A nanobody against a STAS domain-containing protein from Sphingomonadales

The target is a STAS domain-containing protein from Sphingomonadales, and the sequence used here may be one domain of a longer chain. STAS domains take their name from sulfate transporters and anti-sigma factor antagonists, the proteins in which the fold was first recognized.

Target sequence: MVVVFGESANIRAIEGIRTTLLEAFQLHDDLELDVSQVAEADLSFLQLIEAARKFAATEGKRIRLTAPATASLAALLDRAGILAGDPAGIDDFWLKGDVQ

The site combines a strand, a helix and the loops beside them. Residues V2, V3 and V4 of the target lie in a strand next to its start, M1, and lead into a loop at F5 and G6. A helix supplies A13, G16, I17, T20, E23, A24 and L27, and H28 follows in a loop. E32 and R64, both in strands, add charge at one edge. Most of this surface is greasy or small, with a few acidic and polar points.

The binder is a nanobody of 125 residues, numbered here sequentially along the chain rather than by an antibody scheme.

Starting design: QVQLVESGGGLVQAGGSLRLACIASGRTSSIKVMAWFRQAPGKEREFVAAINLDLGIMYYGESVKGRFTISRDNAKNTVYLQMNRLKPEDTAVYFCAAIPRGRNNVDLIESYAFWGQGTQVTVSS

Backbone model:
Amino acid sequence: MVVVFGESANIRAIEGIRTTLLEAFQLHDDLELDVSQVAEADLSFLQLIEAARKFAATEGKRIRLTAPATASLAALLDRAGILAGDPAGIDDFWLKGDVQ
Amino acid sequence: QVQLVESGGGLVQAGGSLRLACIASGRTSSIKVMAWFRQAPGKEREFVAAINLDLGIMYYGESVKGRFTISRDNAKNTVYLQMNRLKPEDTAVYFCAAIPRGRNNVDLIESYAFWGQGTQVTVSS
């Protein structure tokens, strides 16, 4: 299942996004997320995606990006301290995506 | 009561493109998701793509990712399916469908209460 987010992924949309991800994980063990169109994101979106990664790991499921985070999203990740010093995990998820 | 009407089907050569449209009418405020399913002869209906009308979140099945794009116009009453790099295995009747508010799970066929009549897409080799 590929889930493509719209331009706004912020606190106003976060509960709907959370429900979407939980429902998708009920039916799929592997989700691909496309964040390339996200223009307005905030810390709540980043925290939700990180929570989804932890949930998937606990459930033996996988979550990945279709492409690396955009420059604007990467800047938000850096400002929030999320990319600090984890080259084997969280940085690979956000910065490499599904580029193979 | 919601009515869905598909258009844009036809015959196209492999590698070609088609754009399907689905127009919703009636109580369109009562729907949460619009989607496309397809059914090849002798097979079950297959989820193709969906769009959440409130959040703009789009969903794609594995068989069409990177080739098909779902979109909507600003009026929210019409969704489109842009189909690129078509293959003979894409030959099917394509159905527009909608989930009423209060239901979940966009890729479960049972979630969809409203269906169009379908439009034939034929991809020649």
């Amino acid at each position: 299942m590929v889930v493509v987010f719209g331009e706004s992924a912020n606190i106003r949309a976060i509960e709907g996004i959370r429900t979407t991800l939980l429902e998708a994980f009920q039916l799929h063990d592997d989700l691909e997320l496309d964040v390339s169109q996200v223009a307005e994101a905030d810390l709540s979106f980043l925290q939700l995606i990180e929570a989804a990664r932890k949930f998937a790991a606990t459930e033996g499921k996988r979550i990945r990006l279709t492409a690396p985070a955009t420059a604007s999203l990467a800047a938000l990740l850096d400002r929030a301290g999320i990319l600090a010093g984890d080259p084997a995990g969280i940085d690979d998820f956000w910065l490499k995506g599904d580029v193979q | 009561q919601v009515q869905l009407v598909e258009s844009g089907g036809g015959l196209v050569q492999a590698g070609g493109s088609l754009r399907l449209a689905c127009i919703a009418s009636g109580r369109t405020s009562s729907i949460k998701v619009m989607a496309w399913f397809r059914q090849a002869p002798g097979k079950e209906r297959e989820f193709v793509a969906a769009i959440n009308l409130d959040l703009g979140i789009m969903y794609y099945g594995e068989s069409v990712k990177g080739r098909f794009t779902i979109s909507r116009d600003n009026a929210k009453n019409t969704v489109y399916l842009q189909m690129n790099r078509l293959k003979p295995e894409d030959t099917a009747v394509y159905f527009c469908a909608a989930i009423p508010r209060g239901r979940n799970n966009v890729d479960l066929i049972e979630s969809y209460a409203f269906w169009g009549q379908g439009t034939q897409v034929t991809v020649s080799s």

In the starting model, the nanobody's second binding loop and the framework after it run along the target's strand. M58 and Y60 of the binder each form a backbone-to-backbone hydrogen bond, with V4 and V2 respectively. L55 rests on A13 and G16, I57 meets F5, I17 and T20, and Y59 touches M1, V3 and T20 and hydrogen-bonds to T20. Framework residue F47 covers M1, while K65 forms a salt bridge with E32, close to the binder's own acidic E62. In the third loop, N104 lies on E23, N105 and L108 on L27, and D107 on M1 and H28, with a hydrogen bond to H28. All structures and effects described here were computed, the effects from interface scores, and none was measured by experiment.

Round one makes a single replacement, M58K, in the second loop of the starting design, which is the first parent. Predicted affinity is about the same, so the parent stays as it is. M58 lies against V4 of the target and also bonds to it through the backbone. K58 keeps the backbone bond but gives up the side-chain contact, and the binder's L55 loses its touch on A13. The likely reason for so little change is that the backbone bond, which does not depend on the side chain, survives.

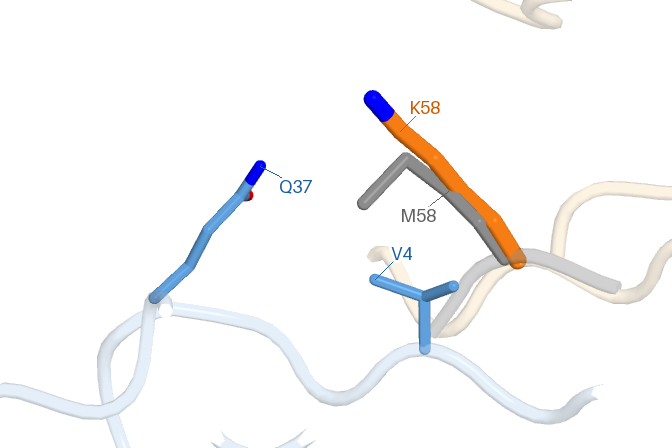
Close-up of M58K, with the old side chain in gray, the new one in orange and target residues V4 and Q37 in blue. In every panel, a dashed line is a polar contact in that particular model; the discussion ignores those that don't recur across predictions.

Round two combines M58K with two third-loop replacements, N105Y and D107E. This variant is expected to be a stronger binder than the parent, and it becomes the new parent. N105 touches only L27, whereas Y105 reaches E23, Q26 and L27, with a hydrogen bond to Q26 and another from its backbone to E23. E107 keeps D107's contacts with M1 and H28, including the hydrogen bond, and adds L27. Y59 loses M1. The larger aromatic side chain at 105 probably helps by covering more of the helix, but the round does not separate it from D107E. M58K alone made little difference.

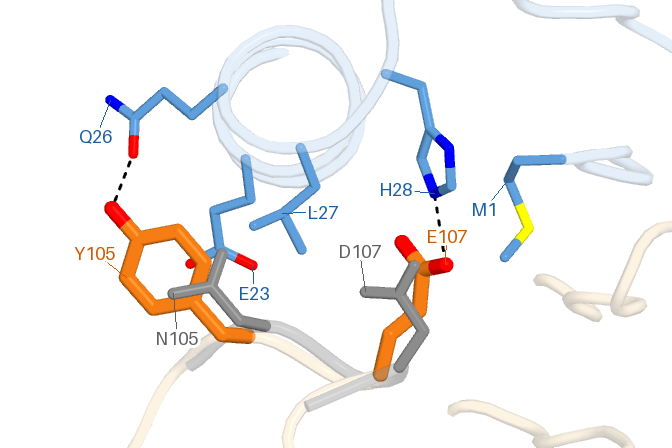
Close-up of N105Y and D107E, with target residues M1, E23, Q26, L27 and H28.

Round three tests L55P, E107D and L108Y together. The combination is predicted to bind much worse, and the parent is kept. In the parent, L55 sits on A13 and G16, E107 on M1, L27 and H28, and L108 on L27. With the three replacements the model no longer places the nanobody reliably, so no new contacts can be read. Aspartate was already present at 107 in the starting design, which makes the rigid proline or the bulkier, more polar tyrosine the likelier problem, though the round cannot say which.

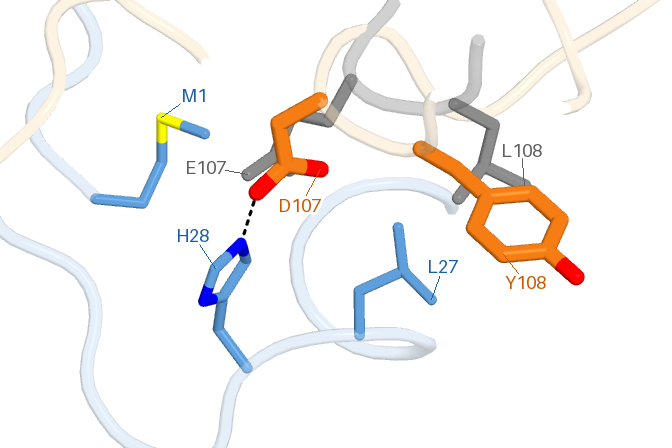
Close-up of E107D and L108Y, with target residues M1, L27 and H28.

Round four pairs L55D in the second loop with N104V in the third. The pair is predicted to destabilize the complex severely, so the parent does not change. L55 fills the space over A13 and G16, and N104 lies on E23. Here too the predicted binding position becomes unreliable. A charged aspartate is poorly suited to a small, nonpolar patch such as A13 and G16, which may explain the loss, but N104V changes at the same time and cannot be cleared.

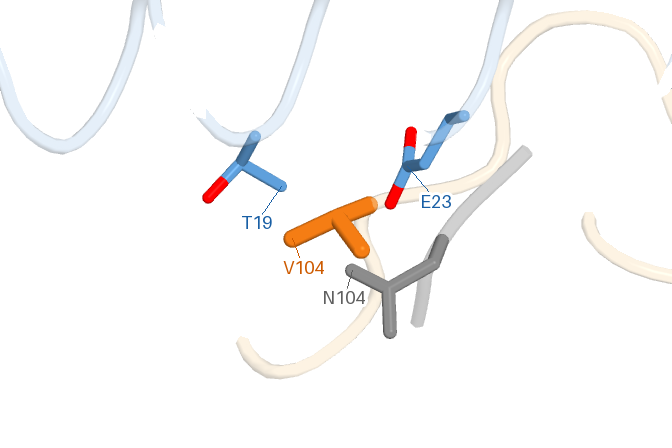
Close-up of N104V, laid onto the earlier design's pose, with target residues T19 and E23.

Round five replaces three residues: G56N, Y105G and V106P. Predicted binding is reduced, and the parent remains. Y105 contacts E23, Q26 and L27 in the parent; G105 keeps only a slight touch on E23. The other two positions matter little by contact, since residue 56 only grazes the target's V4, F5 and G6, and residue 106 has at most a passing touch on E23. I57 also loses I17. Removing the aromatic side chain at 105 is the most obvious cost, although three changes are mixed here.

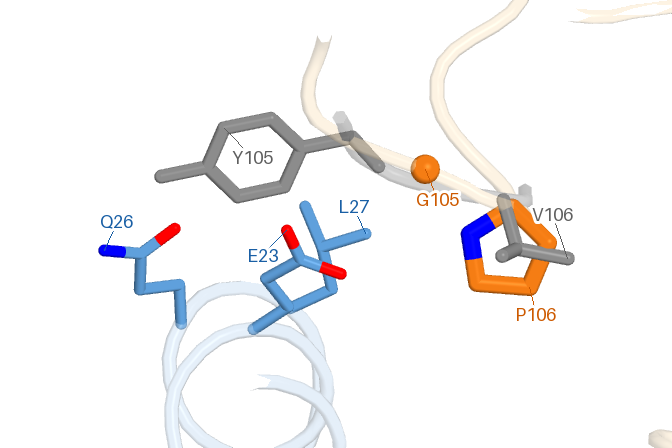
Close-up of Y105G and V106P, with target residues E23, Q26 and L27.

Round six is a single replacement in the first loop, K32S. Predicted affinity is essentially unchanged, and the parent carries on. Neither K32 nor S32 makes a lasting contact with the target. Losing a positive charge there seems to matter little, presumably because the residue lies outside the interface.

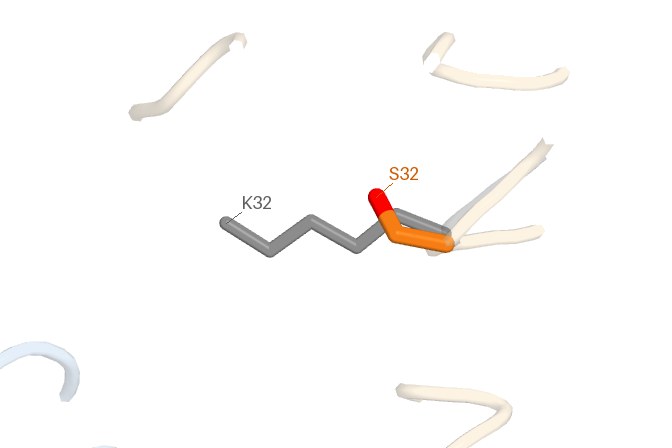
Close-up of K32S, where no target residue is close enough to be drawn.

Round seven takes G56N and V106P without any change at 105. The pair is predicted to bind about as well as the parent, which is retained. N56 still only grazes V4, F5 and G6, P106 still only grazes E23, and I57 again loses I17. Set beside round five, this is informative: the two variants differ only in Y105G, so the reduction seen there can be assigned to the loss of the tyrosine. The I57 shift occurs in both and does not account for it.

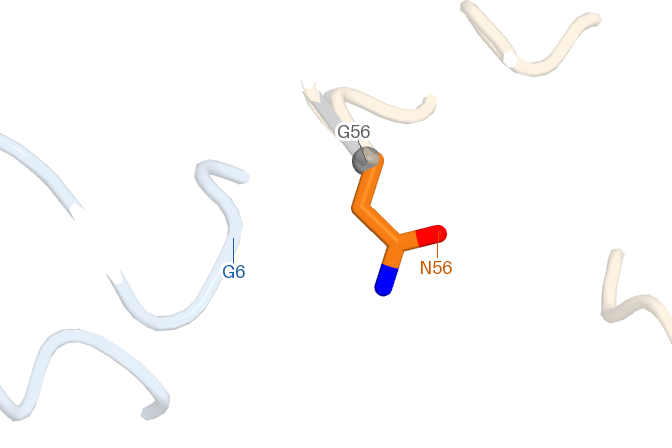
Close-up of G56N, with target residue G6.

Round eight changes two neighbors in the third loop, E107R and L108S. The variant is expected to be a far weaker binder, and the parent stands. E107 touches M1, L27 and H28 and hydrogen-bonds to H28, while L108 rests on L27. Both sets of contacts disappear with the confident placement of the nanobody. Reversing the charge at 107 and swapping a greasy side chain for a small polar one at 108 are both plausible causes, and the round does not divide the blame.

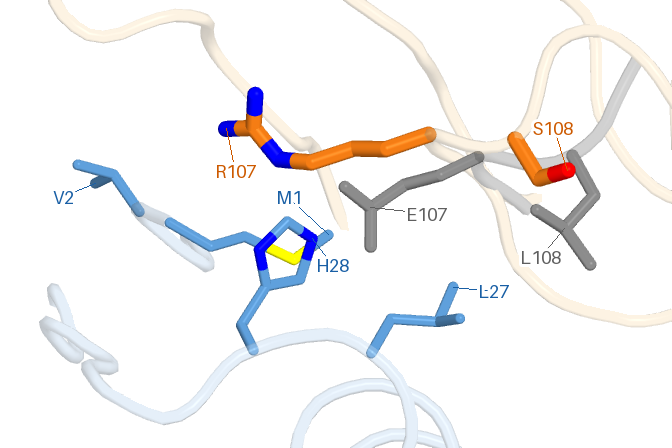
Close-up of E107R and L108S, with target residues M1, V2, L27 and H28.

Round nine makes one replacement in the first loop, V33A. It is predicted to stabilize the complex, and the variant becomes the new parent. Neither V33 nor A33 has a lasting contact with the target, so the interface does not explain the gain. An indirect effect within the nanobody is possible, but nothing in the contacts shows one.

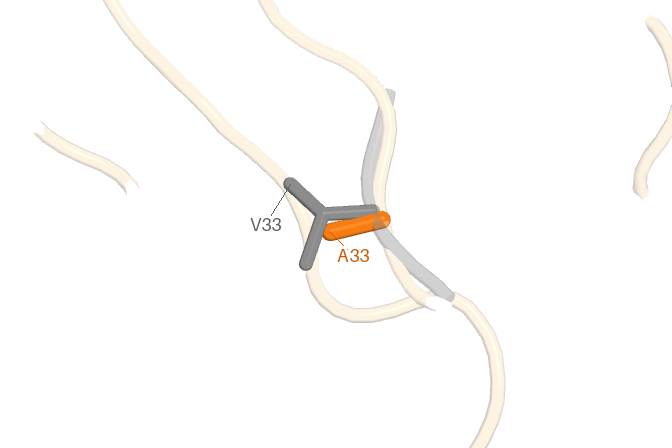
Close-up of V33A, where no target residue is close enough to be drawn.

Round ten brings together L55T, Y59N and V106K. Predicted affinity is much lower, and the parent is unchanged. L55 rests on A13 and G16, and Y59 lies against T20 and hydrogen-bonds to it; V106 has no settled contact. The variant has no dependable placement on the target. Two contact residues become smaller or more polar at once, so a loss of nonpolar and aromatic cover is a reasonable inference, with the share of each left open.

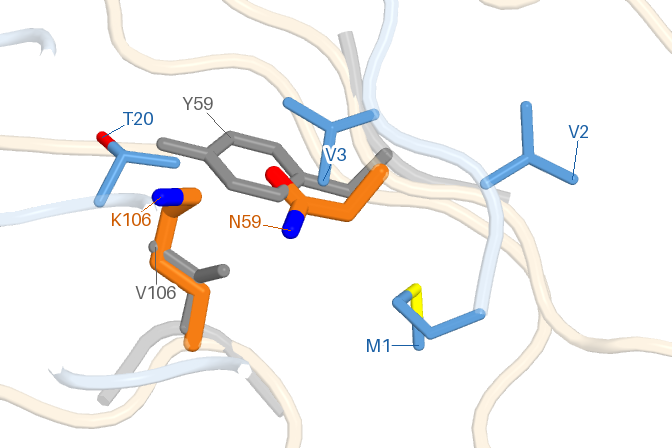
Close-up of Y59N and V106K, with target residues M1, V2, V3 and T20.

Round eleven is M34T, again in the first loop. Predicted binding does not move appreciably, so the parent holds. Like K32, M34 has no lasting contact with the target, and T34 has none either. The side chain's distance from the interface probably explains why exchanging a greasy residue for a polar one has so little effect.

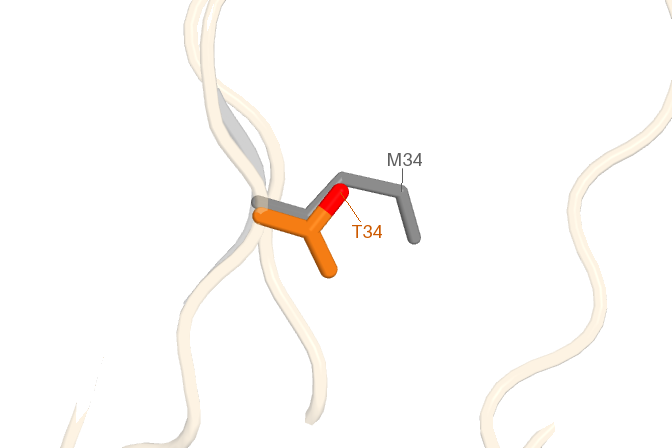
Close-up of M34T, where no target residue is close enough to be drawn.

Round twelve puts glycine at two adjacent third-loop positions, R103G and N104G. The variant is predicted to bind better and is carried forward as the parent. R103 had no settled contact, and N104's contact with E23 is lost. Y105 shifts as well: it gives up its backbone hydrogen bond to E23 and all its contact with Q26, keeps E23 and L27, and gains A24. The count of contacts does not explain the improvement. One possibility is that two residues without side chains let the loop settle Y105 more favorably on the helix.

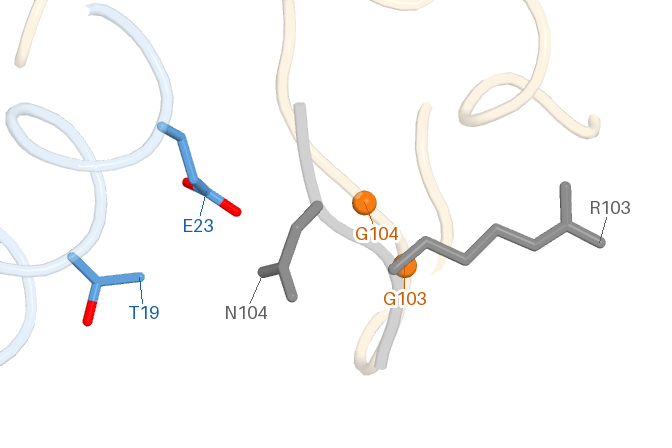
Close-up of R103G and N104G, with target residues T19 and E23.

Round thirteen joins K58M, G103R and Y105R. This set is predicted to bind far worse, and the parent is kept. K58 holds its backbone bond to V4, G103 has no settled contact, and Y105 covers E23, A24 and L27. None of this can be traced in the variant, whose position on the target is uncertain. Methionine at 58 and arginine at 103 both occurred in earlier designs that held their place, so the loss of the aromatic ring at 105 is the leading suspect, not a proven cause.

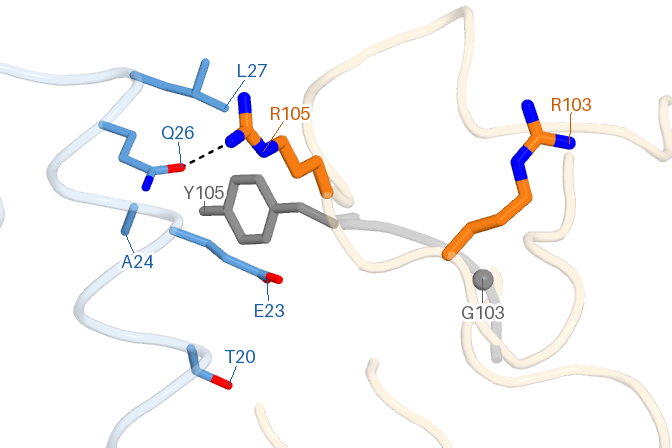
Close-up of G103R and Y105R, with target residues T20, E23, A24, Q26 and L27.

Round fourteen couples K58Q with E107H. The complex is predicted to be strongly destabilized, and the parent remains in place. K58 contributes its backbone bond to V4, and E107 contributes contacts with M1, L27 and H28 plus the hydrogen bond to H28. The model loses its confident placement, and these contacts with it. Histidine removes the negative charge that faces the target's H28, which may be the cost, but K58Q cannot be excluded.

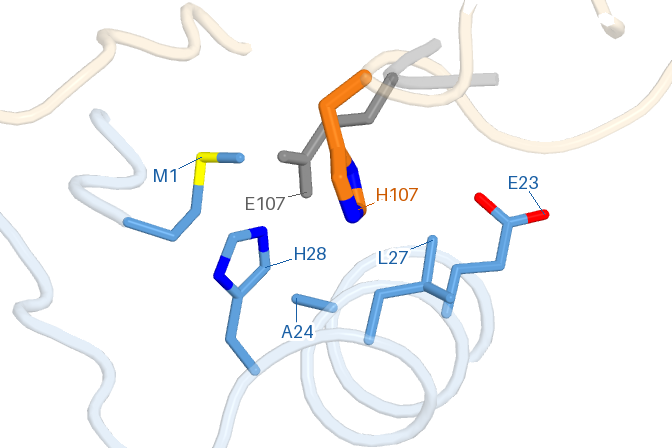
Close-up of E107H, with target residues M1, E23, A24, L27 and H28.

Round fifteen is a single replacement in the second loop, Y59T. It is expected to be a much weaker binder, so the parent does not change. Y59 lies on V3 and T20 and hydrogen-bonds to T20. T59 loses all of that and touches M1 instead, while F47 lets go of M1 and I57 trades F5 for I17. The small threonine probably cannot replace the cover given by the tyrosine's ring.

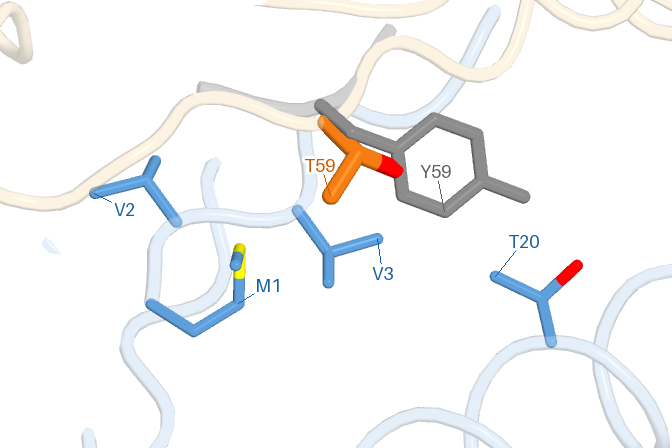
Close-up of Y59T, with target residues M1, V2, V3 and T20.

Round sixteen keeps to the same position with Y59R. Predicted binding is again greatly reduced, and the parent stays. On paper R59 looks well connected: it still lies on T20, its side chain hydrogen-bonds to the backbone of T20, and it forms a salt bridge with E23. It loses V3, however, and nearby I57 again exchanges F5 for I17. The new polar contacts evidently do not make up for the tyrosine in the prediction, perhaps because the aromatic surface is gone.

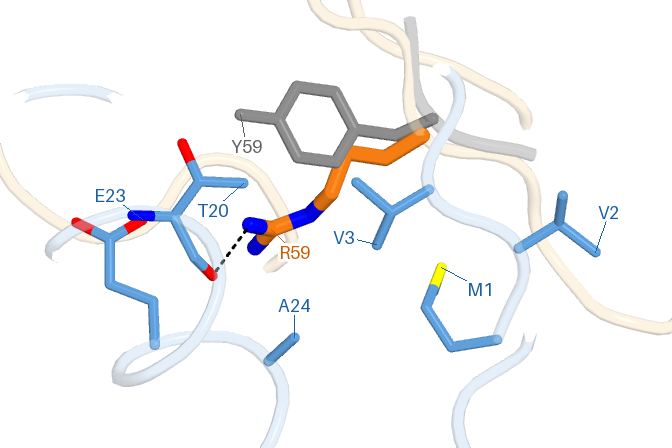
Close-up of Y59R, with target residues M1, V2, V3, T20, E23 and A24.

Round seventeen combines G56D, Y105G and L108I. The combination is predicted to bind far worse, and the parent is retained. D56 gains a backbone-to-backbone hydrogen bond with G6, but G105 keeps only a faint touch on E23, and I108 loses L108's contact with L27. Much of the helix is left uncovered at 105, in keeping with the cost of glycine there in round five, though L108I and G56D may contribute.

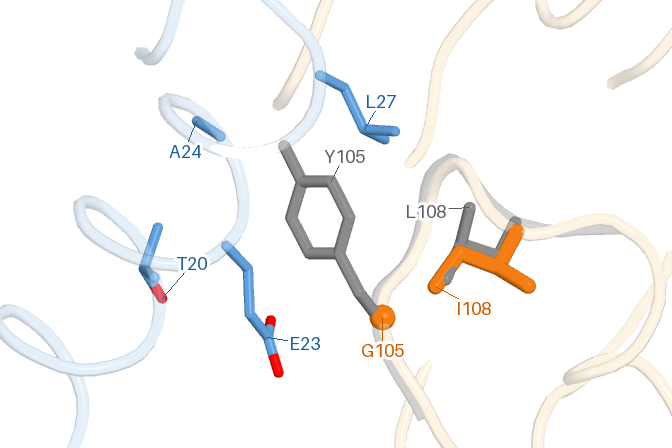
Close-up of Y105G and L108I, with target residues T20, E23, A24 and L27.

Round eighteen replaces a single third-loop residue, Y105L. Predicted affinity drops sharply, and the parent is left as it was. L105 still meets E23 and L27, exchanging A24 for Q26, and I57 gains T20. So similar a set of contacts does not account for so large a loss. What leucine lacks is the aromatic ring and its polar hydroxyl, and that is the plainest inference available.

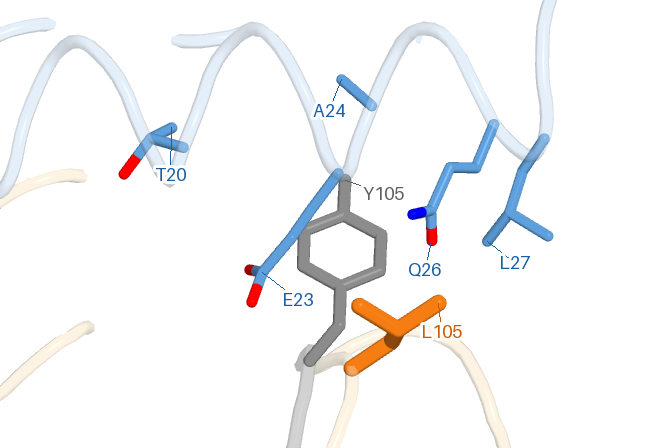
Close-up of Y105L, with target residues T20, E23, A24, Q26 and L27.

The best design is therefore the parent set in round twelve. It carries V33A, M58K, R103G, N104G, N105Y and D107E, and it is predicted to bind far better than the starting design, with moderate confidence in the modelled interface.

Final design: QVQLVESGGGLVQAGGSLRLACIASGRTSSIKAMAWFRQAPGKEREFVAAINLDLGIKYYGESVKGRFTISRDNAKNTVYLQMNRLKPEDTAVYFCAAIPRGGGYVELIESYAFWGQGTQVTVSS

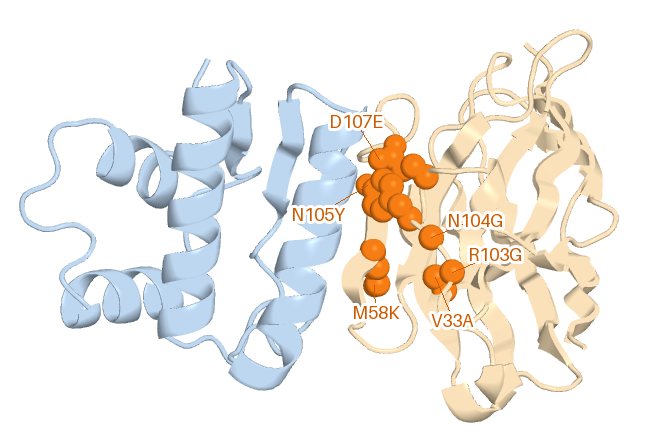
The whole final complex, with the target in pale blue, the binder in pale orange and the side chains that differ from the start as orange spheres.

For this target, the predictions favor a binder that lines the V2 to V4 strand with backbone hydrogen bonds from positions 58 and 60 and covers the neighboring helix with well-chosen side chains. Position 59 wants tyrosine: threonine and arginine each cost a great deal alone, even though arginine gains a salt bridge. Position 105 also wants tyrosine, since leucine alone is much worse and glycine is worse where its effect can be isolated. The hydrogen bonds of Y105 seem less important than its ring, because the best design does without them.

Other lessons are less certain. Leucine at 55 suits the small A13 and G16 surface, and proline, aspartate and threonine all appear in failed predictions, but always beside other changes. The same caution applies to leucine at 108, where tyrosine, serine and isoleucine fare badly in company. At 107 an acidic residue facing H28 looks preferable to arginine or histidine, and glutamate reaches slightly further than aspartate, though no round tests it alone. Position 58 accepts methionine or lysine about equally, as its backbone does the visible work. Glycines at 103 and 104 are favored as a pair, and alanine at 33 helps for reasons the contacts do not reveal. Positions 32 and 34 tolerate the single changes tried, and asparagine at 56 with proline at 106 is tolerated too. What to avoid, above all, is giving up the tyrosines at 59 and 105 for a new charge or a smaller side chain.